# Side-chain swaps in a minibinder against a LAGLIDADG protein

A strand tyrosine with several arginines nearby marks the binding site on the target, a homing endonuclease LAGLIDADG domain-containing protein from a Gemmatimonadota bacterium. All structures and outcomes here are computed, and none has been confirmed by experiment.

Target sequence: MPRRAPDRLAAAEATLRTCFAMSGYIRRRSATRLTTDGSTRYHKGDEVRLVVRTRAELARIRQLLALFGLRPGQPFRQVNRLVQPVYGREAVGWFKEAA

Starting 94-residue minibinder: DEVEVEIVLVKAIPPDPGNLLGEEEYEVFARRKDGTVRRFRARMVARRDGPYADIKVSIDGEDVLENRVPDTPEEIERQKRIFLDAIPYIVAEQ

The two are predicted to dock like this:
């Protein structure tokens, strides 16, 4: 039987915050970033980066982000890892929030 | 269009009694598929912030990465490794 909704939400929050603490980071906005094929022109603010190792972990993280209304970007590969951007100043504040 | 990246430590400053928990500088060499090589200077600095370590990376003087972790050697080292793994992708965005 699944736990009650508040317990499930608390577990989801703990999972996301642990993921960020263990392997995440903030990618800082670049005011002077050079355009490389125009792809960086959508970088208007700081963004959260979550780092996981498997597709299963990635899928789970994306489901958990939806529970909190956080906006995932297009995932990408980084060496042996998968990186999940999370857009918006609200996301940056949410993950930087102390416990 | 992958970028081959080599990161070489060129300077390390140990913690001091003040706020500095450590500082490293790296030369970063990024080779494109067409054979051109670009060079960057990365600086990683960890500073004490209450019970936390505030860790930042700049590339050629521009802040690019930050995180805040518990102020323990293990947590700081883990975050530094994450940042080193991220640098190749940051320079490839340049």
């Amino acid at each position: 039987m699944p736990r009650r909704a508040p317990d499930r939400l608390a577990a989801a929050e703990a999972t996301l915050r642990t993921c960020f603490a263990m392997s995440g980071y903030i990618r800082r906005r670049s005011a002077t970033r050079l355009t490389t094929d125009g792809s960086t022109r959508y970088h208007k603010g700081d963004e959260v980066r979550l780092v996981v190792r498997t597709r299963a972990e990635l899928a789970r993280i994306r489901q958990l982000l939806a529970l909190f209304g956080l906006r995932p970007g297009q995932p990408f590969r980084q060496v042996n890892r998968l990186v999940q951007p999370v857009y918006g100043r609200e996301a940056v504040g949410w993950f930087k929030e102390a416990a | 269009d992958e970028v081959e990246v080599e990161i070489v430590l060129v300077k390390a400053i140990p913690p001091d009694p003040g706020n500095l928990l450590g500082e490293e500088e790296y030369e970063v060499f990024a080779r494109r598929k067409d054979g051109t090589v670009r060079r960057f200077r990365a600086r990683m600095v960890a500073r004490r912030d209450g019970p936390y370590a505030d860790i930042k990376v700049s590339i050629d003087g521009e802040d690019v990465l930050e995180n805040r972790v518990p102020d323990t050697p293990e947590e700081i080292e883990r975050q530094k490794r994450i940042f080193l793994d991220a640098i190749p992708y940051i320079v490839a965005e340049q």

The binder's fifth strand pairs with the backbone of target Ile26 and Arg28, while its first helix covers the tyrosine, target Tyr25. Each design modifies the best one so far, called the working design, and is compared with it.

## 1. Glu93→Lys

Binder Glu93, on the helix, forms salt bridges with target Arg27 and Arg49. Glu93→Lys appears detrimental to predicted binding. The binder can no longer be placed reliably, plausibly because a positive charge now faces the arginines.

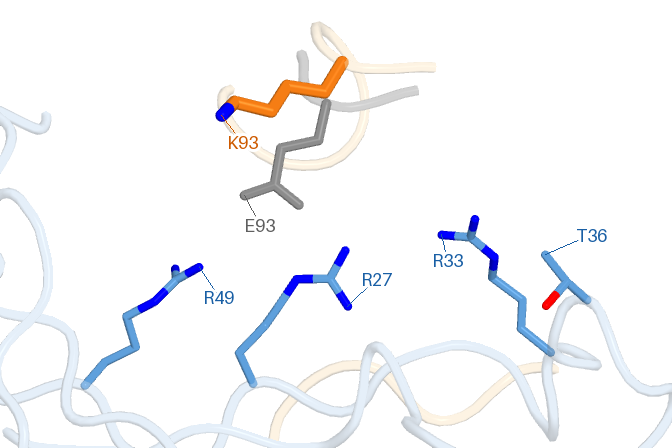
Glu93→Lys, with the old side chain gray, the new one orange, and target residues, including Arg27 and Arg49, blue. The close-ups each come from a single predicted structure, whose polar contacts are dashed; a bond that most other predictions lack is treated as absent in the text.

## 2. Val69→Ile + Asp85→Pro

Binder Val69, on the fifth strand, has no lasting target contact, while helix residue Asp85 forms a salt bridge with target Arg81. Should these swaps be adopted, the target is expected to be held more tightly. Pro85 rests against target Arg81, which gains a backbone hydrogen bond with binder Ile82, and binder Glu93 trades target Arg49 for Arg29. Both swaps are carried forward, their separate contributions unknown.

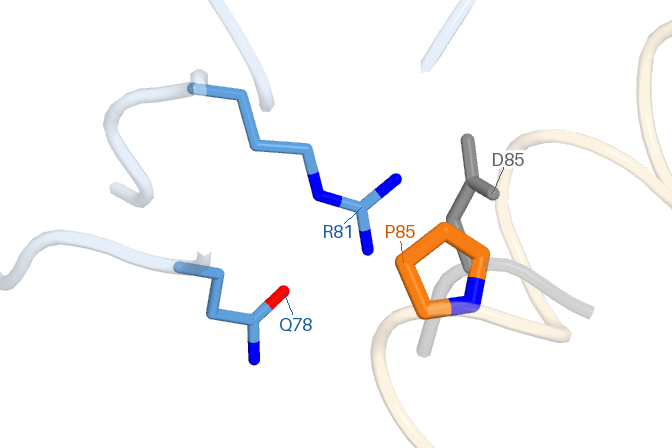
Asp85→Pro beside target Gln78 and Arg81.

## 3. Pro85→Gln

Binder Pro85 lies against target Arg81. There is reason to expect that Pro85→Gln makes binding much weaker. No dependable arrangement of the complex emerges, suggesting that a flexible polar side chain cannot replace the compact ring.

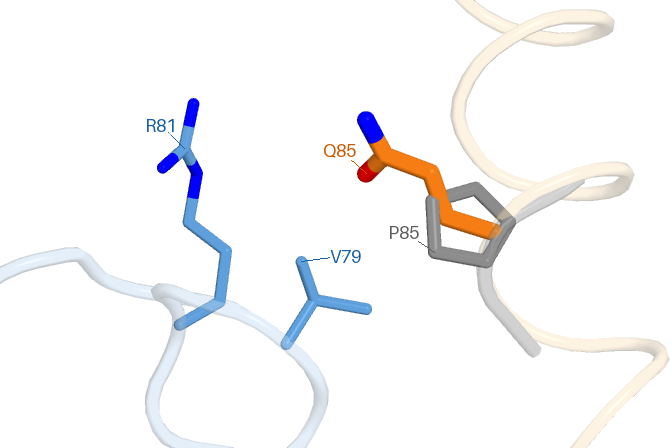
Pro85→Gln beside target Val79 and Arg81.

## 4. Arg81→Trp

The binder's own Arg81, on the helix, only grazes target Arg81. The computed read on Arg81→Trp: probably a loss in affinity. Tryptophan stays equally peripheral, and binder Glu93 returns from target Arg29 to Arg49. These contacts do not readily explain the loss.

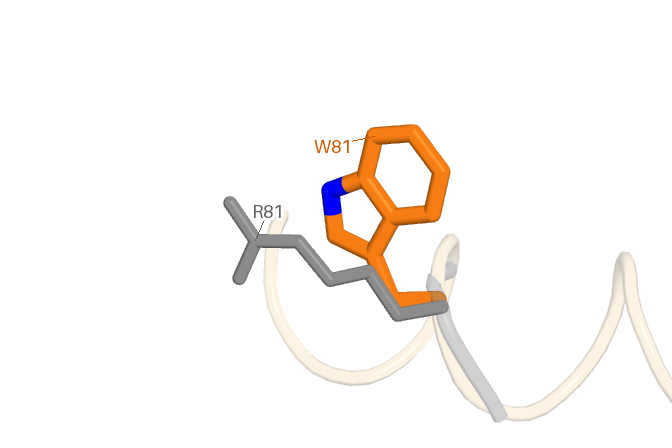
Binder Arg81→Trp, with no target residue near enough to draw.

## 5. Tyr89→His

Binder Tyr89, on the helix, leans on target Gln78 and hydrogen-bonds to the backbone of target Val79. In predicted binding, Tyr89→His presumably leaves the binder on par with the working design. Histidine meets target Phe76 instead, perhaps offsetting the lost contacts. Tyrosine stays.

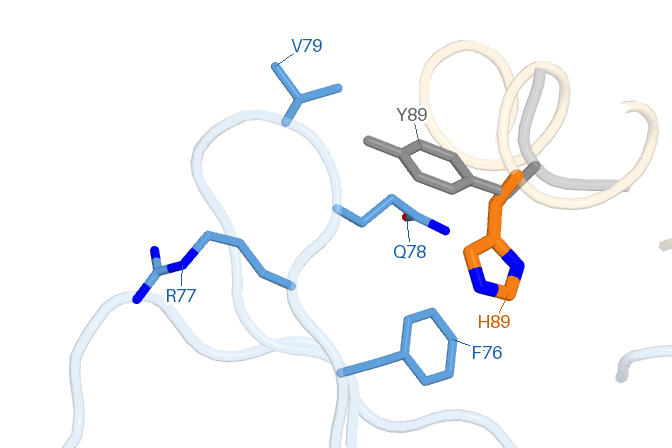
Tyr89→His near target Phe76, Gln78 and Val79.

## 6. Asp63→Lys

Binder Asp63, on the fifth strand, makes only marginal contact with target Arg28. Under Asp63→Lys, predicted affinity goes down sharply. Lysine lies against that arginine, so repulsion between like charges is the likely cause.

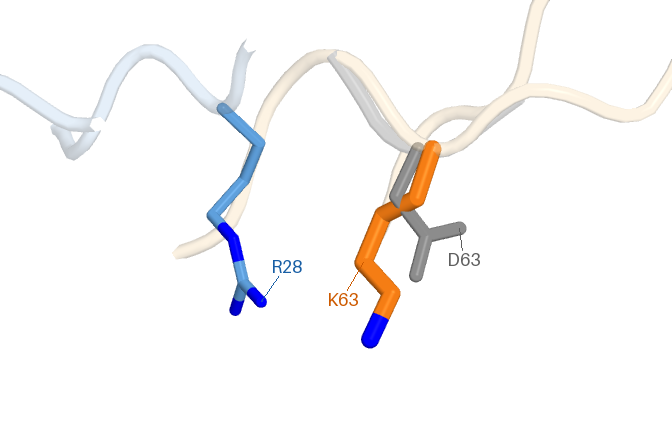
Asp63→Lys beside target Arg28.

## 7. Arg78→Lys

Binder Arg78, on the helix, rests on target Met22. Arg78→Lys appears detrimental to modelled binding. Lysine merely brushes target Ala21 and Met22. Since the charge is unchanged, arginine's reach or broad guanidinium group probably matters.

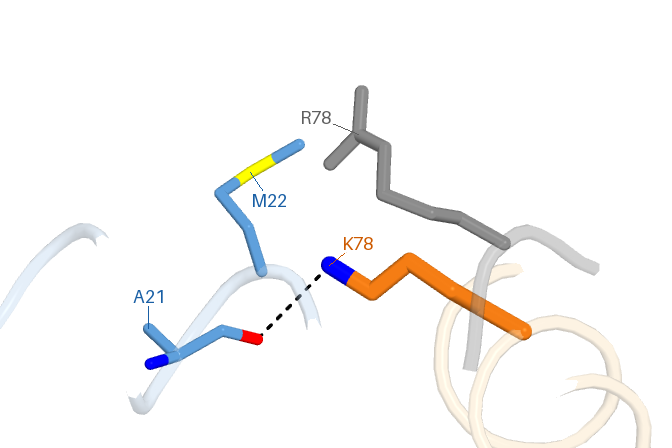
Arg78→Lys near target Ala21 and Met22.

## 8. Tyr89→Glu

Binder Tyr89 still contacts target Gln78 and the Val79 backbone. Should Tyr89→Glu be adopted, the target is predicted to be held more tightly. Glutamate forms a salt bridge with target Arg49 and touches Phe76, while binder Ala86 settles against target Tyr25. The added charge pair likely suits this basic surface, and the swap enters the working design.

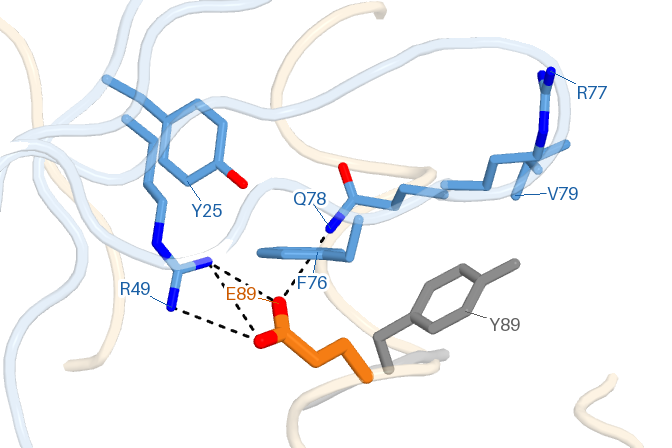
Tyr89→Glu among target Arg49, Phe76, Gln78 and Val79.

## 9. Glu62→Lys + Arg81→Lys

Binder Glu62, on the fifth strand, hydrogen-bonds to target Ser30 and the Ala31 backbone, while binder Arg81 skims target Arg81. There is reason to expect that the pair makes binding neither stronger nor weaker. Lys62 has no stable partner and Lys81 remains marginal, so those loop bonds seem dispensable. Neither swap is kept.

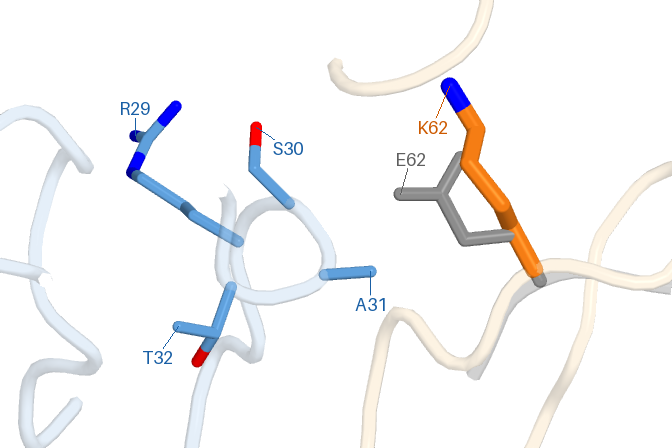
Glu62→Lys near target Ser30 and Ala31.

## 10. Ile82→Leu + Ala86→Ile

Both binder helix residues touch target Tyr25, and Ile82 also meets target Ser23 and makes a backbone hydrogen bond with target Arg81. The computed read on this pair: probably a large loss in affinity. Leu82 retains only target Ser23, Ile86 contacts target Tyr25 and Gln78, and binder Glu89 loses its salt bridge. Altered shape at either position may unseat the helix.

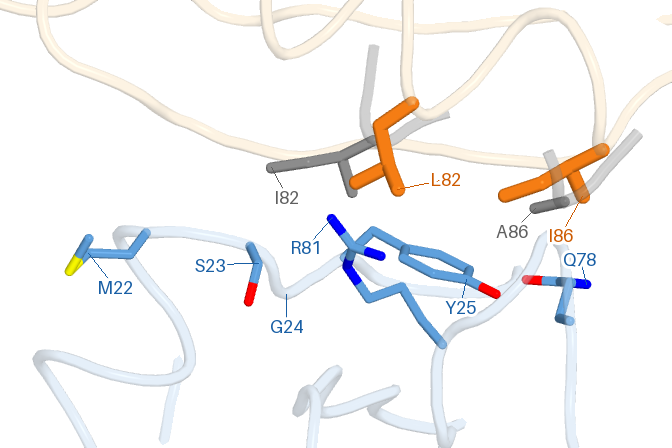
Ile82→Leu + Ala86→Ile around target Ser23, Tyr25, Gln78 and Arg81.

## 11. Glu62→Arg + Phe83→Met

Binder Glu62 engages target Ser30 and Ala31, and helix residue Phe83 sits against target Tyr25. In predicted binding, these swaps presumably make the binder far superior to the working design. Arg62 hardly reaches target Ser30, Met83 keeps the tyrosine contact, and binder Asn67 gains a hydrogen bond to the backbone of target Phe20. Flexible methionine may fit better, although neither swap is tested alone. Both are carried forward.

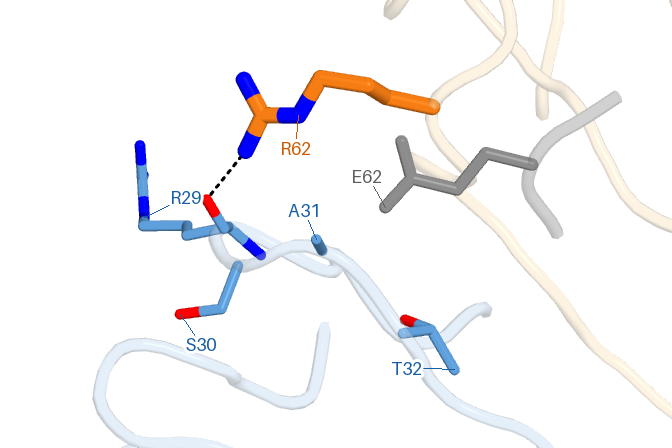
Glu62→Arg near target Ser30 and Ala31.

## 12. Arg78→His + Pro85→Ile

Binder Arg78 now hydrogen-bonds to the backbone of target Met22, and binder Pro85 touches target Gln78 and Arg81. Under these swaps, modelled affinity goes down. His78 bonds to target Ser23, and Ile85 meets target Val79 and Arg81. Binder Ile82 loses its backbone bond and Met83 leaves target Tyr25, suggesting that one swap or both shift the helix.

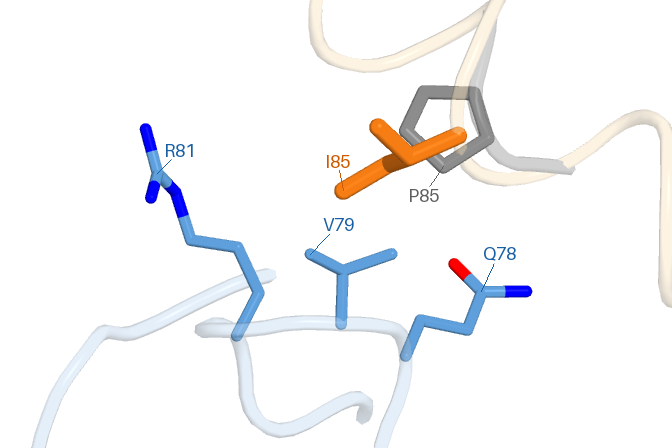
Pro85→Ile beside target Gln78, Val79 and Arg81.

## 13. Lys56→Tyr + Arg68→Trp

Binder Lys56 and Arg68, on the fourth and fifth strands, lack persistent target contacts. The pair of swaps appears strongly detrimental to predicted binding. Tyr56 reaches target Arg33, and Trp68 lies against target Leu34, Thr35, Thr36 and Lys96. Binder Glu66 loses its packing with target Ile26 and its salt bridge with target Lys96, so the new contacts may displace more useful ones.

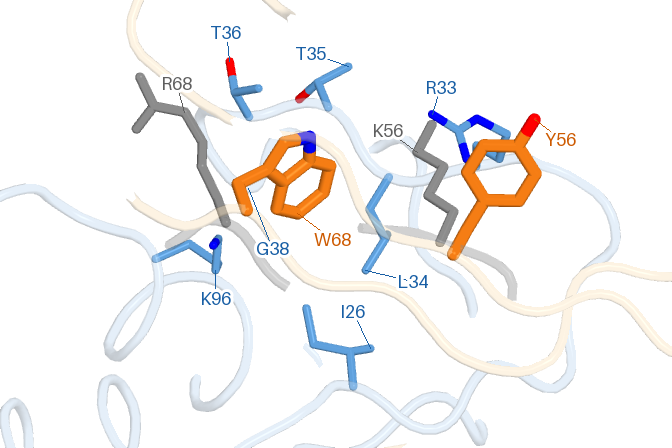
Lys56→Tyr + Arg68→Trp near target Arg33, Leu34, Thr35, Thr36 and Lys96.

## 14. Glu66→Asp

Binder Glu66, on the fifth strand, pairs with target Ile26 and forms salt bridges with target Arg28 and Lys96. Should Glu66→Asp be adopted, the target is expected to be held more weakly. Aspartate keeps the backbone pairing and the Arg28 bridge and gains target Tyr42, but seems too short to reach Lys96.

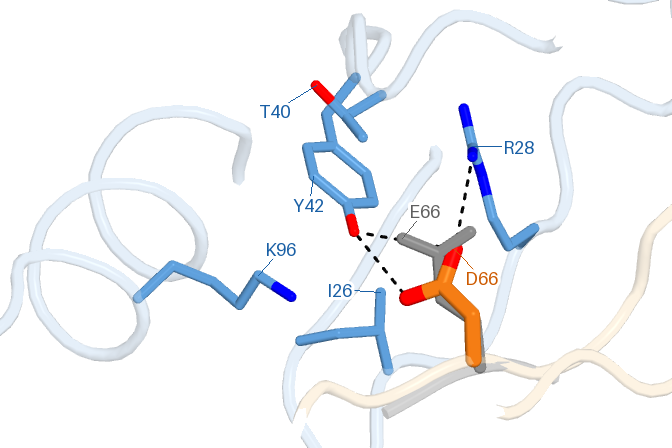
Glu66→Asp among target Ile26, Arg28, Tyr42 and Lys96.

## 15. Pro85→Val

Binder Pro85 contacts target Gln78 and Arg81. There is reason to expect that Pro85→Val makes binding weaker. Valine touches target Gln78 and Val79, while binder Ile82 and Met83 lose the same contacts as in design 12. Proline's geometry, beyond its nonpolar character, probably positions the helix.

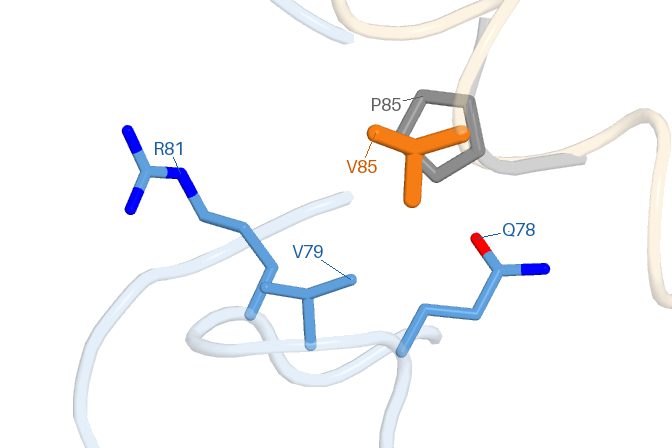
Pro85→Val beside target Gln78, Val79 and Arg81.

## 16. Glu89→Phe

Binder Glu89 has a salt bridge to target Arg49, a contact with Phe76 and a hydrogen bond to Gln78. The computed read on Glu89→Phe: probably a loss in affinity. Phenylalanine only rests on target Gln78, supporting the inference that charge serves better here than an aromatic ring.

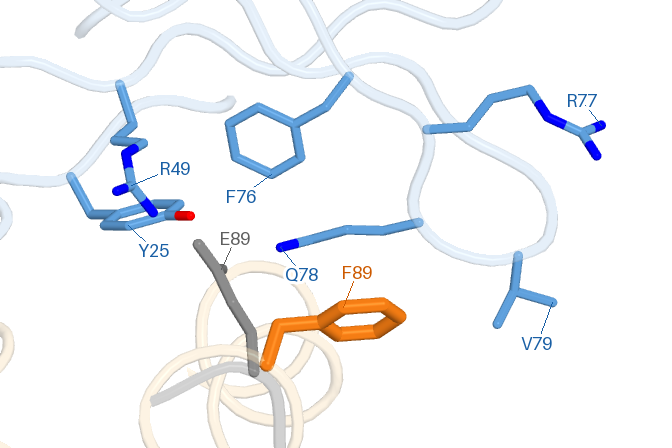
Glu89→Phe among target Arg49, Phe76 and Gln78.

## 17. Ala86→Ser + Ile90→Glu

On the binder helix, Ala86 touches target Tyr25 and Ile90 touches target Arg27. In predicted binding, these swaps presumably make the binder far inferior to the working design. Ser86 nevertheless hydrogen-bonds to target Tyr25, Gln78 and Arg81, and Glu90 forms a salt bridge with target Arg27. These bonds may not repay the cost of stripping water from polar groups.

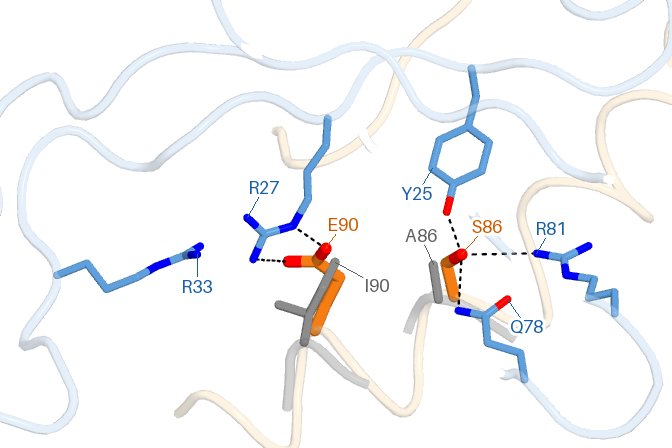
Ala86→Ser + Ile90→Glu near target Tyr25, Arg27, Gln78 and Arg81.

## 18. Gln79→His + Ala86→Val

Binder Gln79, on the helix, hydrogen-bonds to the backbone of target Gly24, and binder Ala86 abuts target Tyr25. Under these swaps, predicted affinity goes down. His79 turns to target Ala21 and Met22, and Val86 keeps the tyrosine, but binder Met83 and Pro85 lose their packing. Either swap could be disturbing the helix's fit.

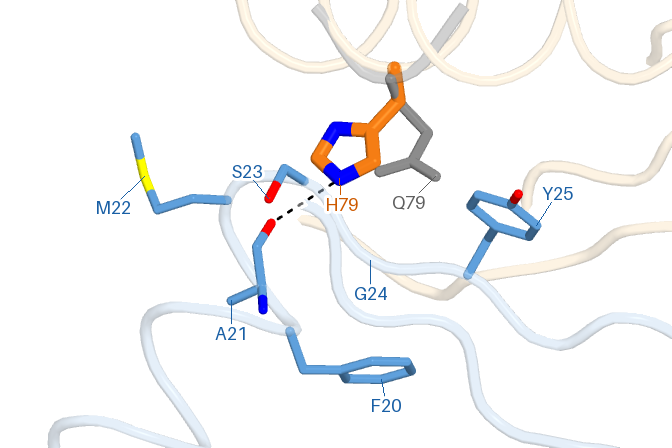
Gln79→His near target Ala21, Met22 and Gly24.

## 19. Arg78→Val + Ala86→Phe

Binder Arg78 bonds to the backbone of target Met22, and binder Ala86 sits on target Tyr25. This pair of swaps appears severely detrimental to predicted binding. The modelled complex is too uncertain to assign contacts. Lost reach at 78, crowding at 86, or both could be responsible.

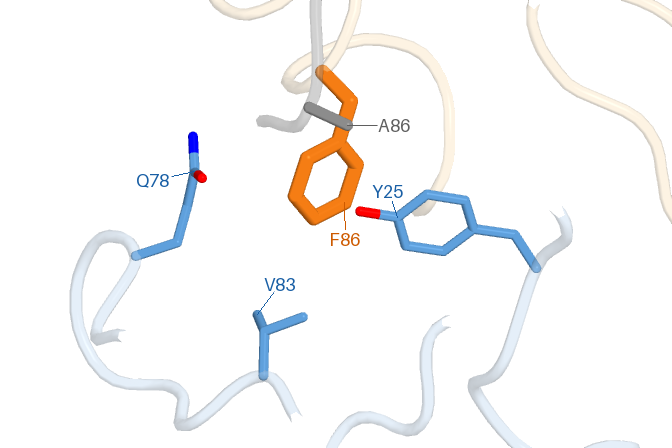
Ala86→Phe near target Tyr25, Gln78 and Val83.

## What the target wants from a binder

Design 11 is the best overall and is predicted to bind far better than the start, with a confidently modelled interface. It carries Glu62→Arg + Val69→Ile + Phe83→Met + Asp85→Pro + Tyr89→Glu.

Final sequence: DEVEVEIVLVKAIPPDPGNLLGEEEYEVFARRKDGTVRRFRARMVARRDGPYADIKVSIDGRDVLENRIPDTPEEIERQKRIMLPAIPEIVAEQ

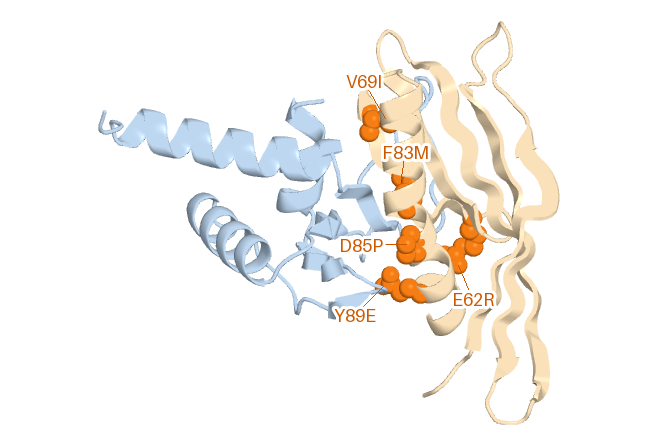
The final complex, with the target pale blue, the binder pale orange and side chains that differ from the start as orange spheres.

The predictions favor a binder strand paired with the target through Val64 and Glu66, and nonpolar cover for target Tyr25 from binder Leu65, Ile82, Met83 and Ala86. On the helix, they prefer proline at 85 and arginine at 78. They also favor glutamates facing the target's positive charges: binder 66 toward Arg28 and Lys96, 89 toward Arg49, and 93 toward Arg27 and Arg29. Binder position 62 seems tolerant of charge reversal.

The predictions disfavor lysine at binder 63 or 93, a shorter acid at 66 and tryptophan at 81. Evidence from paired swaps alone also argues against larger or polar residues at 86, aromatics at 56 and 68, and replacing binder Gln79, Ile82 or Ile90, even when new contacts result.